# Mutations in a minibinder against RsbW

The target is the RsbW protein from Mycobacteriaceae.

Target sequence: MELRVPARPDALAMVRAMTRCLANYEDLNGDTAANLELAVDEACTALIDMAPAGAALVLVEDPRARELNVRVSTACDGSRSHPDRPALSGFSRRVLEALTEKVETFVADVEHNGTSCPALGISLTIRRRWAAAGP

Starting binder sequence: MTPEEKRELIEFISNPKNLEEAVEEAAKRIGIRQVFGSKEEIREVLIVAVRADSLEEIVRFAEERYGDRVDDALFRIAKMLVILKVLVAMQ

Computed backbone of the complex, before any changes:
């Protein structure tokens, strides 16, 4: 599933609502759903601070057997981004690590009309359920 | 939150410099104009949230104070508590 919104603070309410819908669709328990909402909000906030004017936030959900991966990225038109800048501050990374199983940052090349364009992103991984240990 | 975690949070904010640091980080991230009108309000809410005996007490506080905006307030309170936990872990 994919969501595209403006990379502006006023879009965060929509991102939060969409994340809540995703959590319900994936049948996450209440604590996991709340943590996902908080993590996605922090990741988007960090990307908005780094996004060039007119950029969009792209959120992609990738459901897997035991994990849910959510990637948030800033789409880039014409190489205005600074791919050598880290997407996360040390404090924001620690906040995300407190809320999720795994936090990764990435810089990727995305083809757009045959032109390579960098995208800055944050990948969040959460555990779907108490699957393996059986409490 | 465990009783030990709660004790650590209460102890951390009993130092005025630590409380101010938490308020500054919260203000940067949750936006003063959206739900909380000032850093002073953020400070008050943070203290209430840390000292509350239960989630139900926090929910009741937010319902009474924020009415129709209670869901936004609770979301921001949850974020402030995570920020505070990270600050405690970093000390």
């Amino acid at each position: 599933m994919e969501l595209r919104v403006p990379a502006r603070p006023d879009a965060l309410a929509m991102v939060r609502a969409m994340t809540r819908c995703l959590a319900n669709y994936e049948d996450l328990n209440g604590d996991t759903a709340a943590n996902l909402e908080l993590a996605v909000d922090e990741a988007c906030t960090a990307l908005i601070d780094m996004a060039p004017a007119g950029a969009a936030l792209v959120l992609v959900e990738d459901p897997r057997a035991r994990e849910l991966n959510v990637r948030v990225s800033t789409a880039c038109d014409g190489s205005r981004s600074h791919p050598d800048r880290p997407a996360l501050s040390g404090f924001s990374r620690r906040v995300l690590e407190a809320l999720t199983e795994k936090v990764e940052t990435f810089v990727a090349d995305v083809e757009h009309n045959g032109t390579s364009c960098p995208a800055l992103g944050i990948s969040l991984t959460i555990r779907r359920r108490w699957a393996a240990a059986g409490p | 939150m465990t009783p030990e975690e709660k004790r650590e949070l209460i102890e951390f904010i009993s130092n005025p410099k630590n409380l101010e640091e938490a308020v500054e980080e919260a203000a940067k991230r949750i936006g003063i104009r959206q739900v909380f009108g000032s850093k002073e309000e953020i400070r008050e809410v943070l203290i209430v949230a840390v000292r509350a005996d239960s989630l139900e007490e926090i929910v009741r506080f937010a319902e009474e104070r924020y009415g129709d905006r209670v869901d936004d307030a609770l979301f921001r309170i949850a974020k402030m508590l995570v920020i505070l936990k990270v600050l405690v872990a970093m000390q």

All structures and binding outcomes described here are computed predictions, not measurements.

## Phe75Gln

The first candidate replaces Phe75, which lies in the binder's sixth helix and rests against target Arg16, Glu37, Leu38 and Asp41. The mutation is predicted to hurt binding severely. Gln75 reaches only Arg16. A flexible, polar amide probably cannot replace a ring that covers Leu38 and the carbon portions of the charged side chains around it.

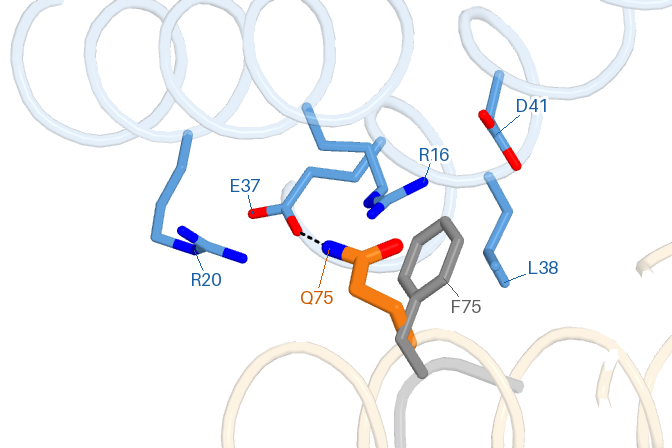
Phe75Gln beside target Arg16, Glu37, Leu38 and Asp41, with the old side chain in gray, the new one in orange and target residues in blue. Dashes in these pictures mark polar contacts in a single prediction; some don't hold up in repeat predictions, and the text doesn't count them.

## Phe75Arg and Val86Lys

This candidate places positive charges at Phe75 and at Val86, which meets target Phe91, Arg94 and Val95 farther along the same helix. Following these mutations, the modelled complex is far less stable. No reliable binding geometry emerges. Both mutations put charge on nonpolar contacts, and Lys86 may also repel target Arg94, but their effects cannot be separated.

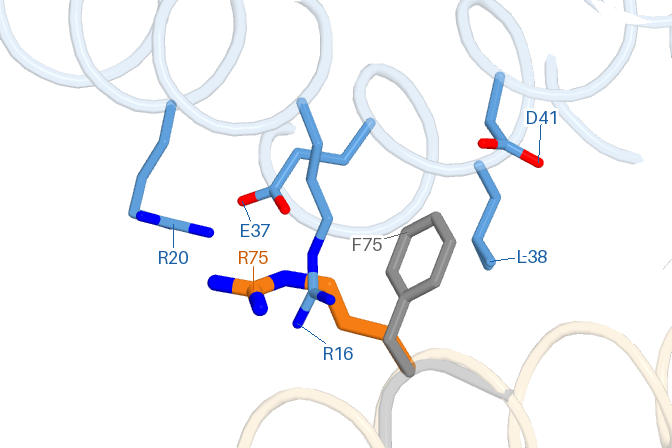
Phe75Arg overlaid on the parent sequence's pose, near target Arg16, Glu37, Leu38 and Asp41.

## Phe75Ile and Leu87Phe

Here Phe75 becomes a branched aliphatic residue, while binder Leu87, which touches target Phe91, becomes aromatic. Predicted binding, given this pair, drops steeply. The binder's placement is too uncertain to assign contacts. Both positions remain hydrophobic, which suggests that shape also matters at one or both.

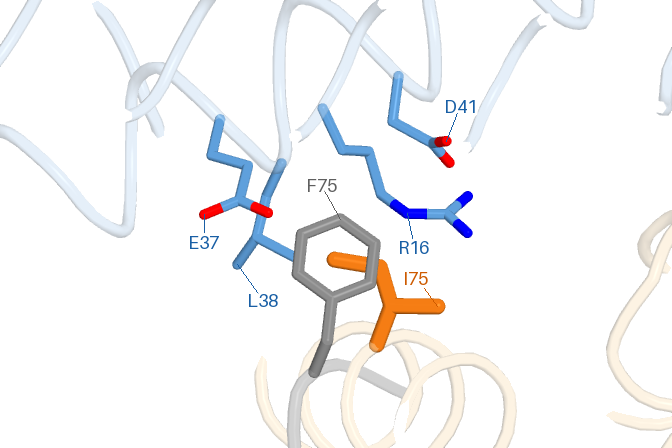
Phe75Ile with target Arg16, Glu37, Leu38 and Asp41.

## Asp71Tyr and Phe75Ala

Binder Asp71 forms a backbone hydrogen bond with target Arg16, and Phe75 lies against the same residue. Where they become tyrosine and alanine, expected affinity falls sharply. Tyr71 finds no consistent partner, and Ala75 only grazes target Arg16, Glu37 and Leu38. The new ring does not appear to compensate for the one removed, although neither mutation is tested alone.

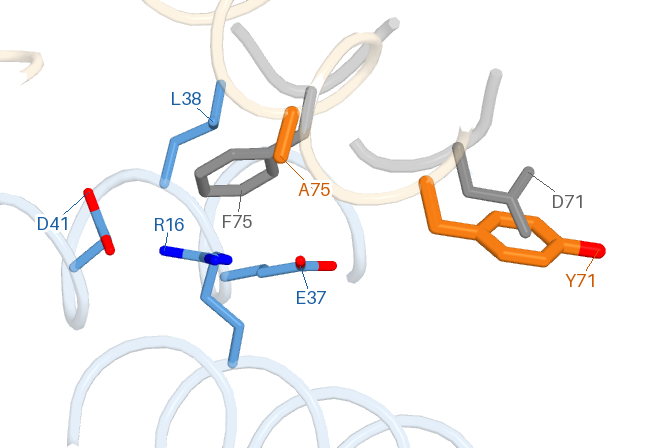
Asp71Tyr and Phe75Ala with target Arg16, Glu37, Leu38 and Asp41.

## Leu87Trp

This mutation enlarges binder Leu87, a neighbor of target Phe91. In the model, it seems to hurt binding. Trp87 still touches Phe91, and binder Glu25 now leans against that ring too. The contacts do not explain the loss, though the bulky indole may fit less comfortably than leucine.

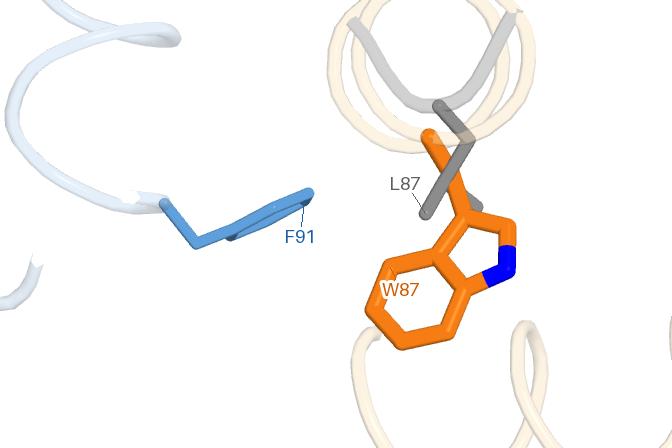
Leu87Trp beside target Phe91.

## Phe75Val

Valine replaces the binder ring that spans target Arg16, Glu37, Leu38 and Asp41. Following this mutation, the computed complex is much less stable. Val75 merely brushes Arg16, Glu37 and Leu38 and loses Asp41. Although hydrophobic, it is probably too short to cover this patch.

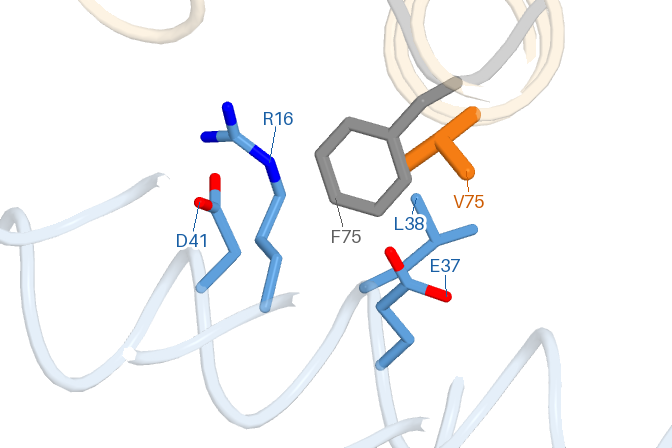
Phe75Val with target Arg16, Glu37, Leu38 and Asp41.

## Val82Asp

Val82, in the binder's sixth helix, makes a hydrophobic contact with target Leu99. Modelled binding, given aspartate here, drops greatly. The prediction no longer settles on a clear arrangement of the two proteins. A likely reason is the cost of stripping water from a carboxylate to place it against a nonpolar surface.

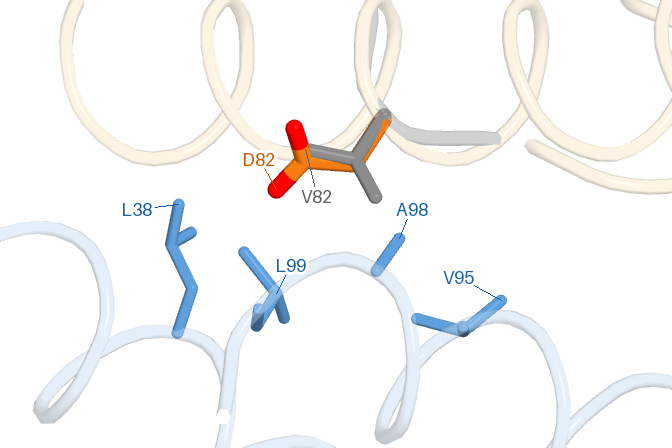
Val82Asp overlaid on the parent sequence's pose, near target Leu38, Val95, Ala98 and Leu99.

## Arg29Tyr and Lys79Val

Arg29, in a binder loop, forms a salt bridge with target Glu42, touches Phe91 and hydrogen bonds to Ser92. Lys79, in the sixth helix, lies along target Leu38 and Glu42 and pairs with the charges of Asp41 and Glu42. Where both are replaced, predicted affinity slips a long way. The docking is uncertain. Removing both positive charges may leave the acidic patch without enough compensation, but this candidate cannot apportion the loss.

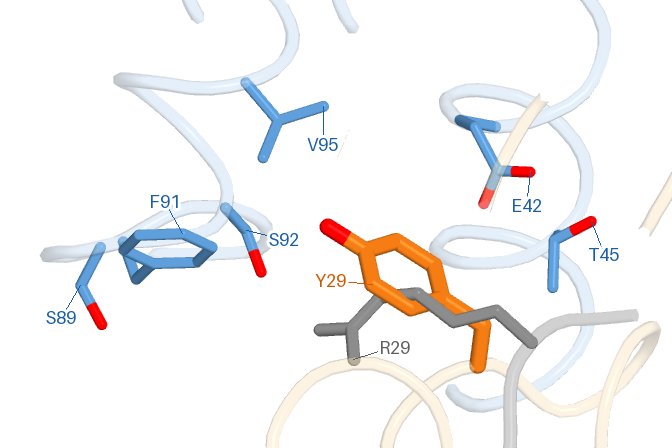
Arg29Tyr with target Glu42, Phe91 and Ser92.

## Phe75Leu

This candidate puts a large aliphatic side chain in place of Phe75, over target Arg16, Glu37, Leu38 and Asp41. The mutation is expected to hurt binding greatly. Leu75 retains the contacts with Arg16, Glu37 and Leu38 but misses Asp41. Together with the glutamine and valine results, this suggests that the site needs the reach and flat face of the ring.

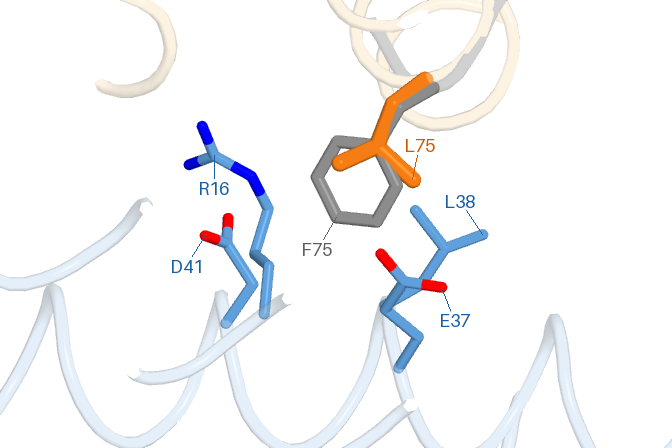
Phe75Leu with target Arg16, Glu37, Leu38 and Asp41.

## Asp72Leu and Ala78Lys

In the sixth helix, binder Asp72 forms a salt bridge with target Arg16, and Ala78 sits against target Leu38. Following both mutations, the predicted complex is less stable. Leu72 has only a glancing contact with Arg16, Lys78 still meets Leu38, and binder Glu25 gains contact with target Phe91. The lost salt bridge is a plausible cause, but the larger, charged residue at 78 may contribute.

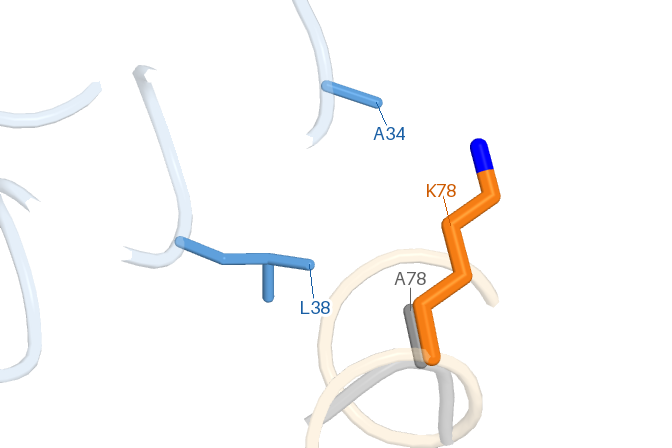
Ala78Lys beside target Ala34 and Leu38.

## Leu87Ile

This mutation exchanges binder Leu87, next to target Phe91, for its isomer. Computed binding, given isoleucine, drops sharply. With no dependable model of the complex, contacts offer no explanation. Branching nearer the backbone may disturb the helix or its fit, and the tryptophan result also suggests sensitivity to shape here.

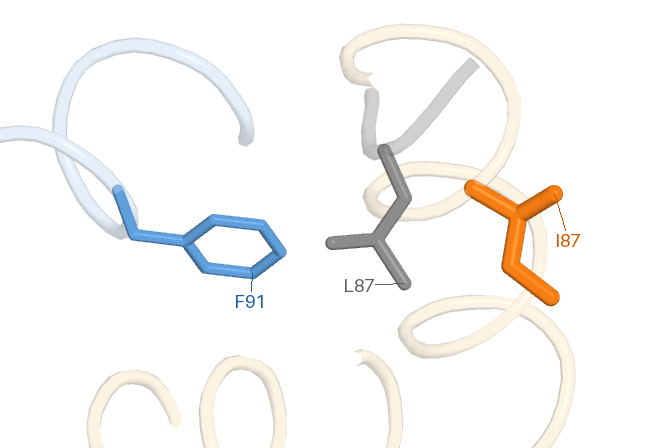
Leu87Ile overlaid on the parent sequence's pose, near target Phe91.

## Glu25Tyr and Phe75Val

Glu25, in the binder's second helix, lightly touches target Phe91. Its mutation accompanies another replacement of Phe75, over the target's Leu38 patch. Where both are made, modelled affinity falls steeply. Neither new residue can be placed with confidence. Phe75Val alone already causes a large predicted loss, so Tyr25 provides no rescue and its own effect remains unknown.

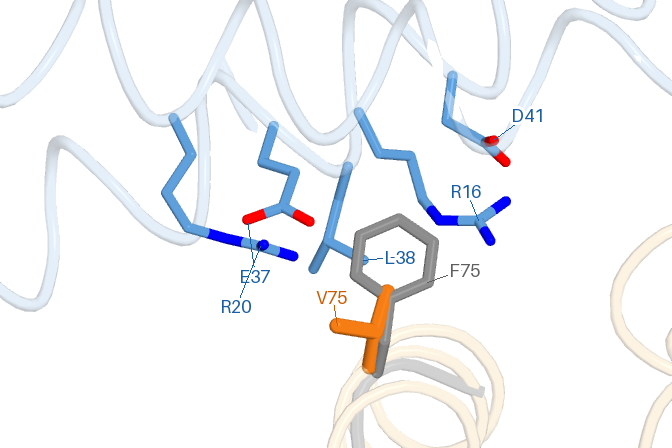
Phe75Val with target Arg16, Arg20, Glu37, Leu38 and Asp41.

## Arg29Tyr

This candidate changes only the binder's loop residue Arg29, which contacts target Glu42, Phe91 and Ser92. The mutation is predicted to help binding greatly. Tyr29 lies against Glu42 and hydrogen bonds to it, giving up the salt bridge and arginine's other contacts. Binder Glu25 now rests on target Phe91, and binder Ile30, in the third helix, reaches target Pro9. Binder Lys79 no longer lies along Glu42 but keeps its salt bridges.

Tyrosine may seat this region better while Lys79 continues to balance the target's charge. The contrast with the earlier double mutation implicates Lys79Val in that loss. This candidate becomes the parent sequence.

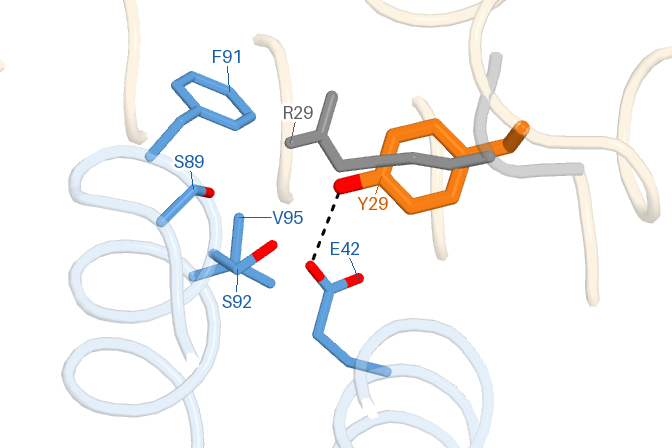
Arg29Tyr with target Glu42, Phe91, Ser92 and Val95.

## Lys79Arg and Val86Leu

Both mutations are chemically conservative. Binder Lys79 contacts target Leu38, Asp41 and Glu42, while Val86 meets target Phe91, Arg94 and Val95. Following the pair, the computed complex is far less stable than with the parent sequence. Its geometry is unresolved. Since charge and hydrophobicity are retained, extra bulk at either position is a possible cause.

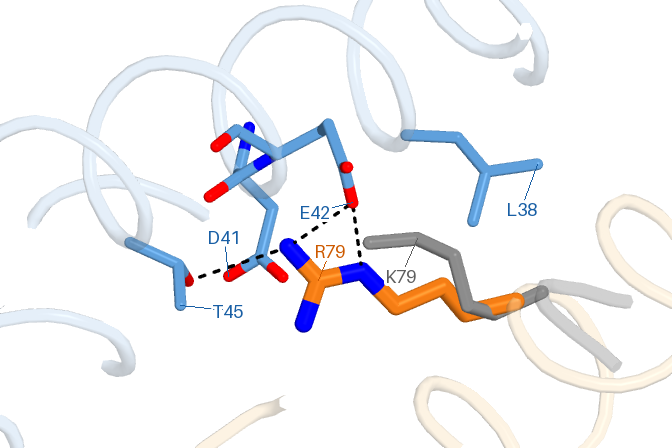
Lys79Arg with target Leu38, Asp41, Glu42 and Thr45.

## Leu55Pro and Arg76Tyr

Leu55, in the binder's fifth helix, has no persistent contact with the target, whereas Arg76, in the sixth, forms a salt bridge with target Asp41. Predicted binding, given both mutations, rises. Pro55 also lacks a stable target contact. Tyr76 lies against target Arg16 and Asp41 and hydrogen bonds to both, while binder Asp71 loses its backbone hydrogen bond to Arg16 and its salt bridges with target Arg16 and Arg20.

A tyrosine hydroxyl can both donate and accept hydrogen bonds, which may suit these oppositely charged neighbors. The contacts point toward Tyr76, but an indirect effect of Pro55 is not excluded. Both mutations join Tyr29 in the parent sequence.

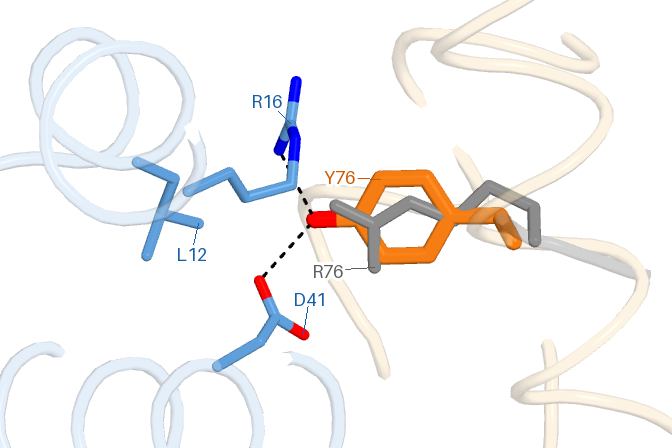
Arg76Tyr with target Leu12, Arg16 and Asp41.

## Tyr29Arg and Val86Asp

This candidate restores arginine in place of binder Tyr29, the partner of target Glu42, and puts an acid at Val86, beside target Phe91, Arg94 and Val95. Where both mutations are made, expected affinity drops far below that of the parent sequence. No trustworthy bound structure results. The reversion undoes a favorable mutation, and Asp86 probably suits the nonpolar surface poorly despite the nearby Arg94, so both may contribute.

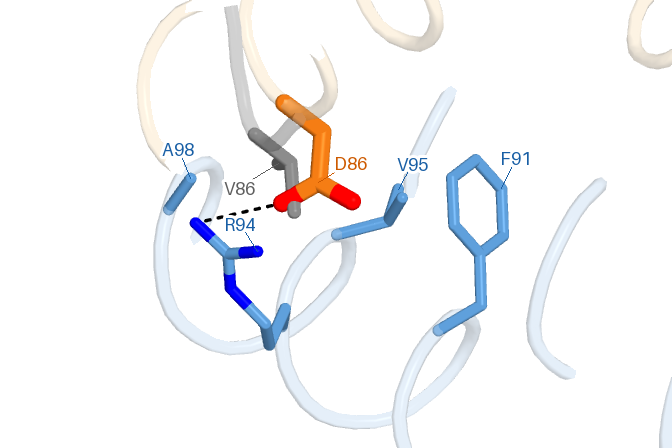
Val86Asp with target Phe91, Arg94, Val95 and Ala98.

## Val86Tyr

Tyrosine replaces binder Val86 against target Phe91, Arg94 and Val95. In the prediction, this seems to hurt binding severely. Tyr86 touches Phe91 and Arg94 and hydrogen bonds to the latter, but loses Val95. Binder Met90 loses Arg94 as well, while Lys79 gains closer contact with target Asp41 and a hydrogen bond to the backbone of target Leu38. The large ring probably disrupts a snug fit, at a cost that the added hydrogen bonds do not repay.

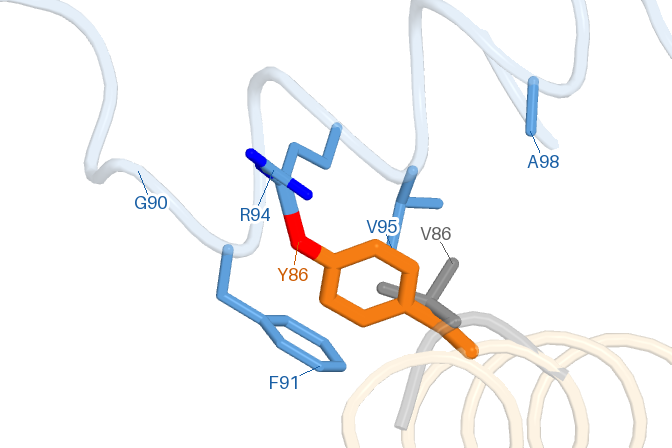
Val86Tyr with target Phe91, Arg94, Val95 and Ala98.

## Lys79Met

Binder Lys79 rests against target Leu38 and forms salt bridges with Asp41 and Glu42, and methionine is a neutral side chain of similar length. Following this mutation, the modelled complex is much less stable. Met79 keeps the Leu38 contact but loses the salt bridges. The positive charge therefore appears important, consistent with the earlier candidate containing Lys79Val.

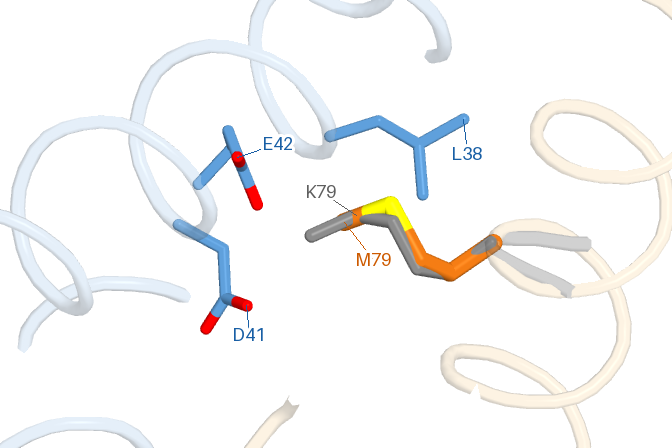
Lys79Met with target Leu38, Asp41 and Glu42.

## The final design and what RsbW favors

The best design carries Arg29Tyr, Leu55Pro and Arg76Tyr. It is predicted to bind far better than the starting binder, with a confidently modelled interface.

Final binder sequence: MTPEEKRELIEFISNPKNLEEAVEEAAKYIGIRQVFGSKEEIREVLIVAVRADSPEEIVRFAEERYGDRVDDALFYIAKMLVILKVLVAMQ

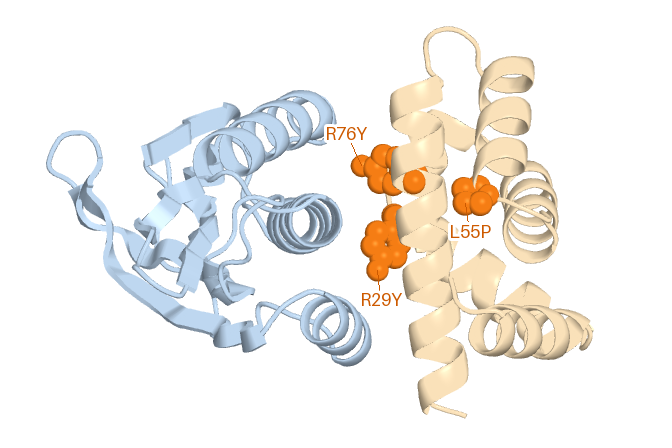
The final complex, with the target in pale blue, the binder in pale orange and side chains that differ from the start as orange spheres.

The predictions favor an interface carried mainly by the binder's sixth helix. At the target's Arg16, Glu37, Leu38 and Asp41 patch, they favor phenylalanine at binder position 75 over every replacement tried. Lysine at 79 supplies a positive charge for target Asp41 and Glu42. Asp72 pairs with target Arg16 and the small Ala78 meets target Leu38, though these two are tested only together.

Around that lysine, the models favor tyrosines that combine ring contact with hydrogen bonding. The evidence is direct for Tyr29 at target Glu42, and less certain for Tyr76 at target Arg16 and Asp41 because it arrives with Pro55.

On the target surface formed by Phe91, Arg94, Val95 and Leu99, the predictions favor closely fitting aliphatic residues: valine at binder positions 82 and 86 and leucine at 87, alongside the untested Ile83 and Met90. They argue against an acid at 82, a bulky ring at 86, a different shape at 87, loss of the charge at 79 and loss of the ring at 75.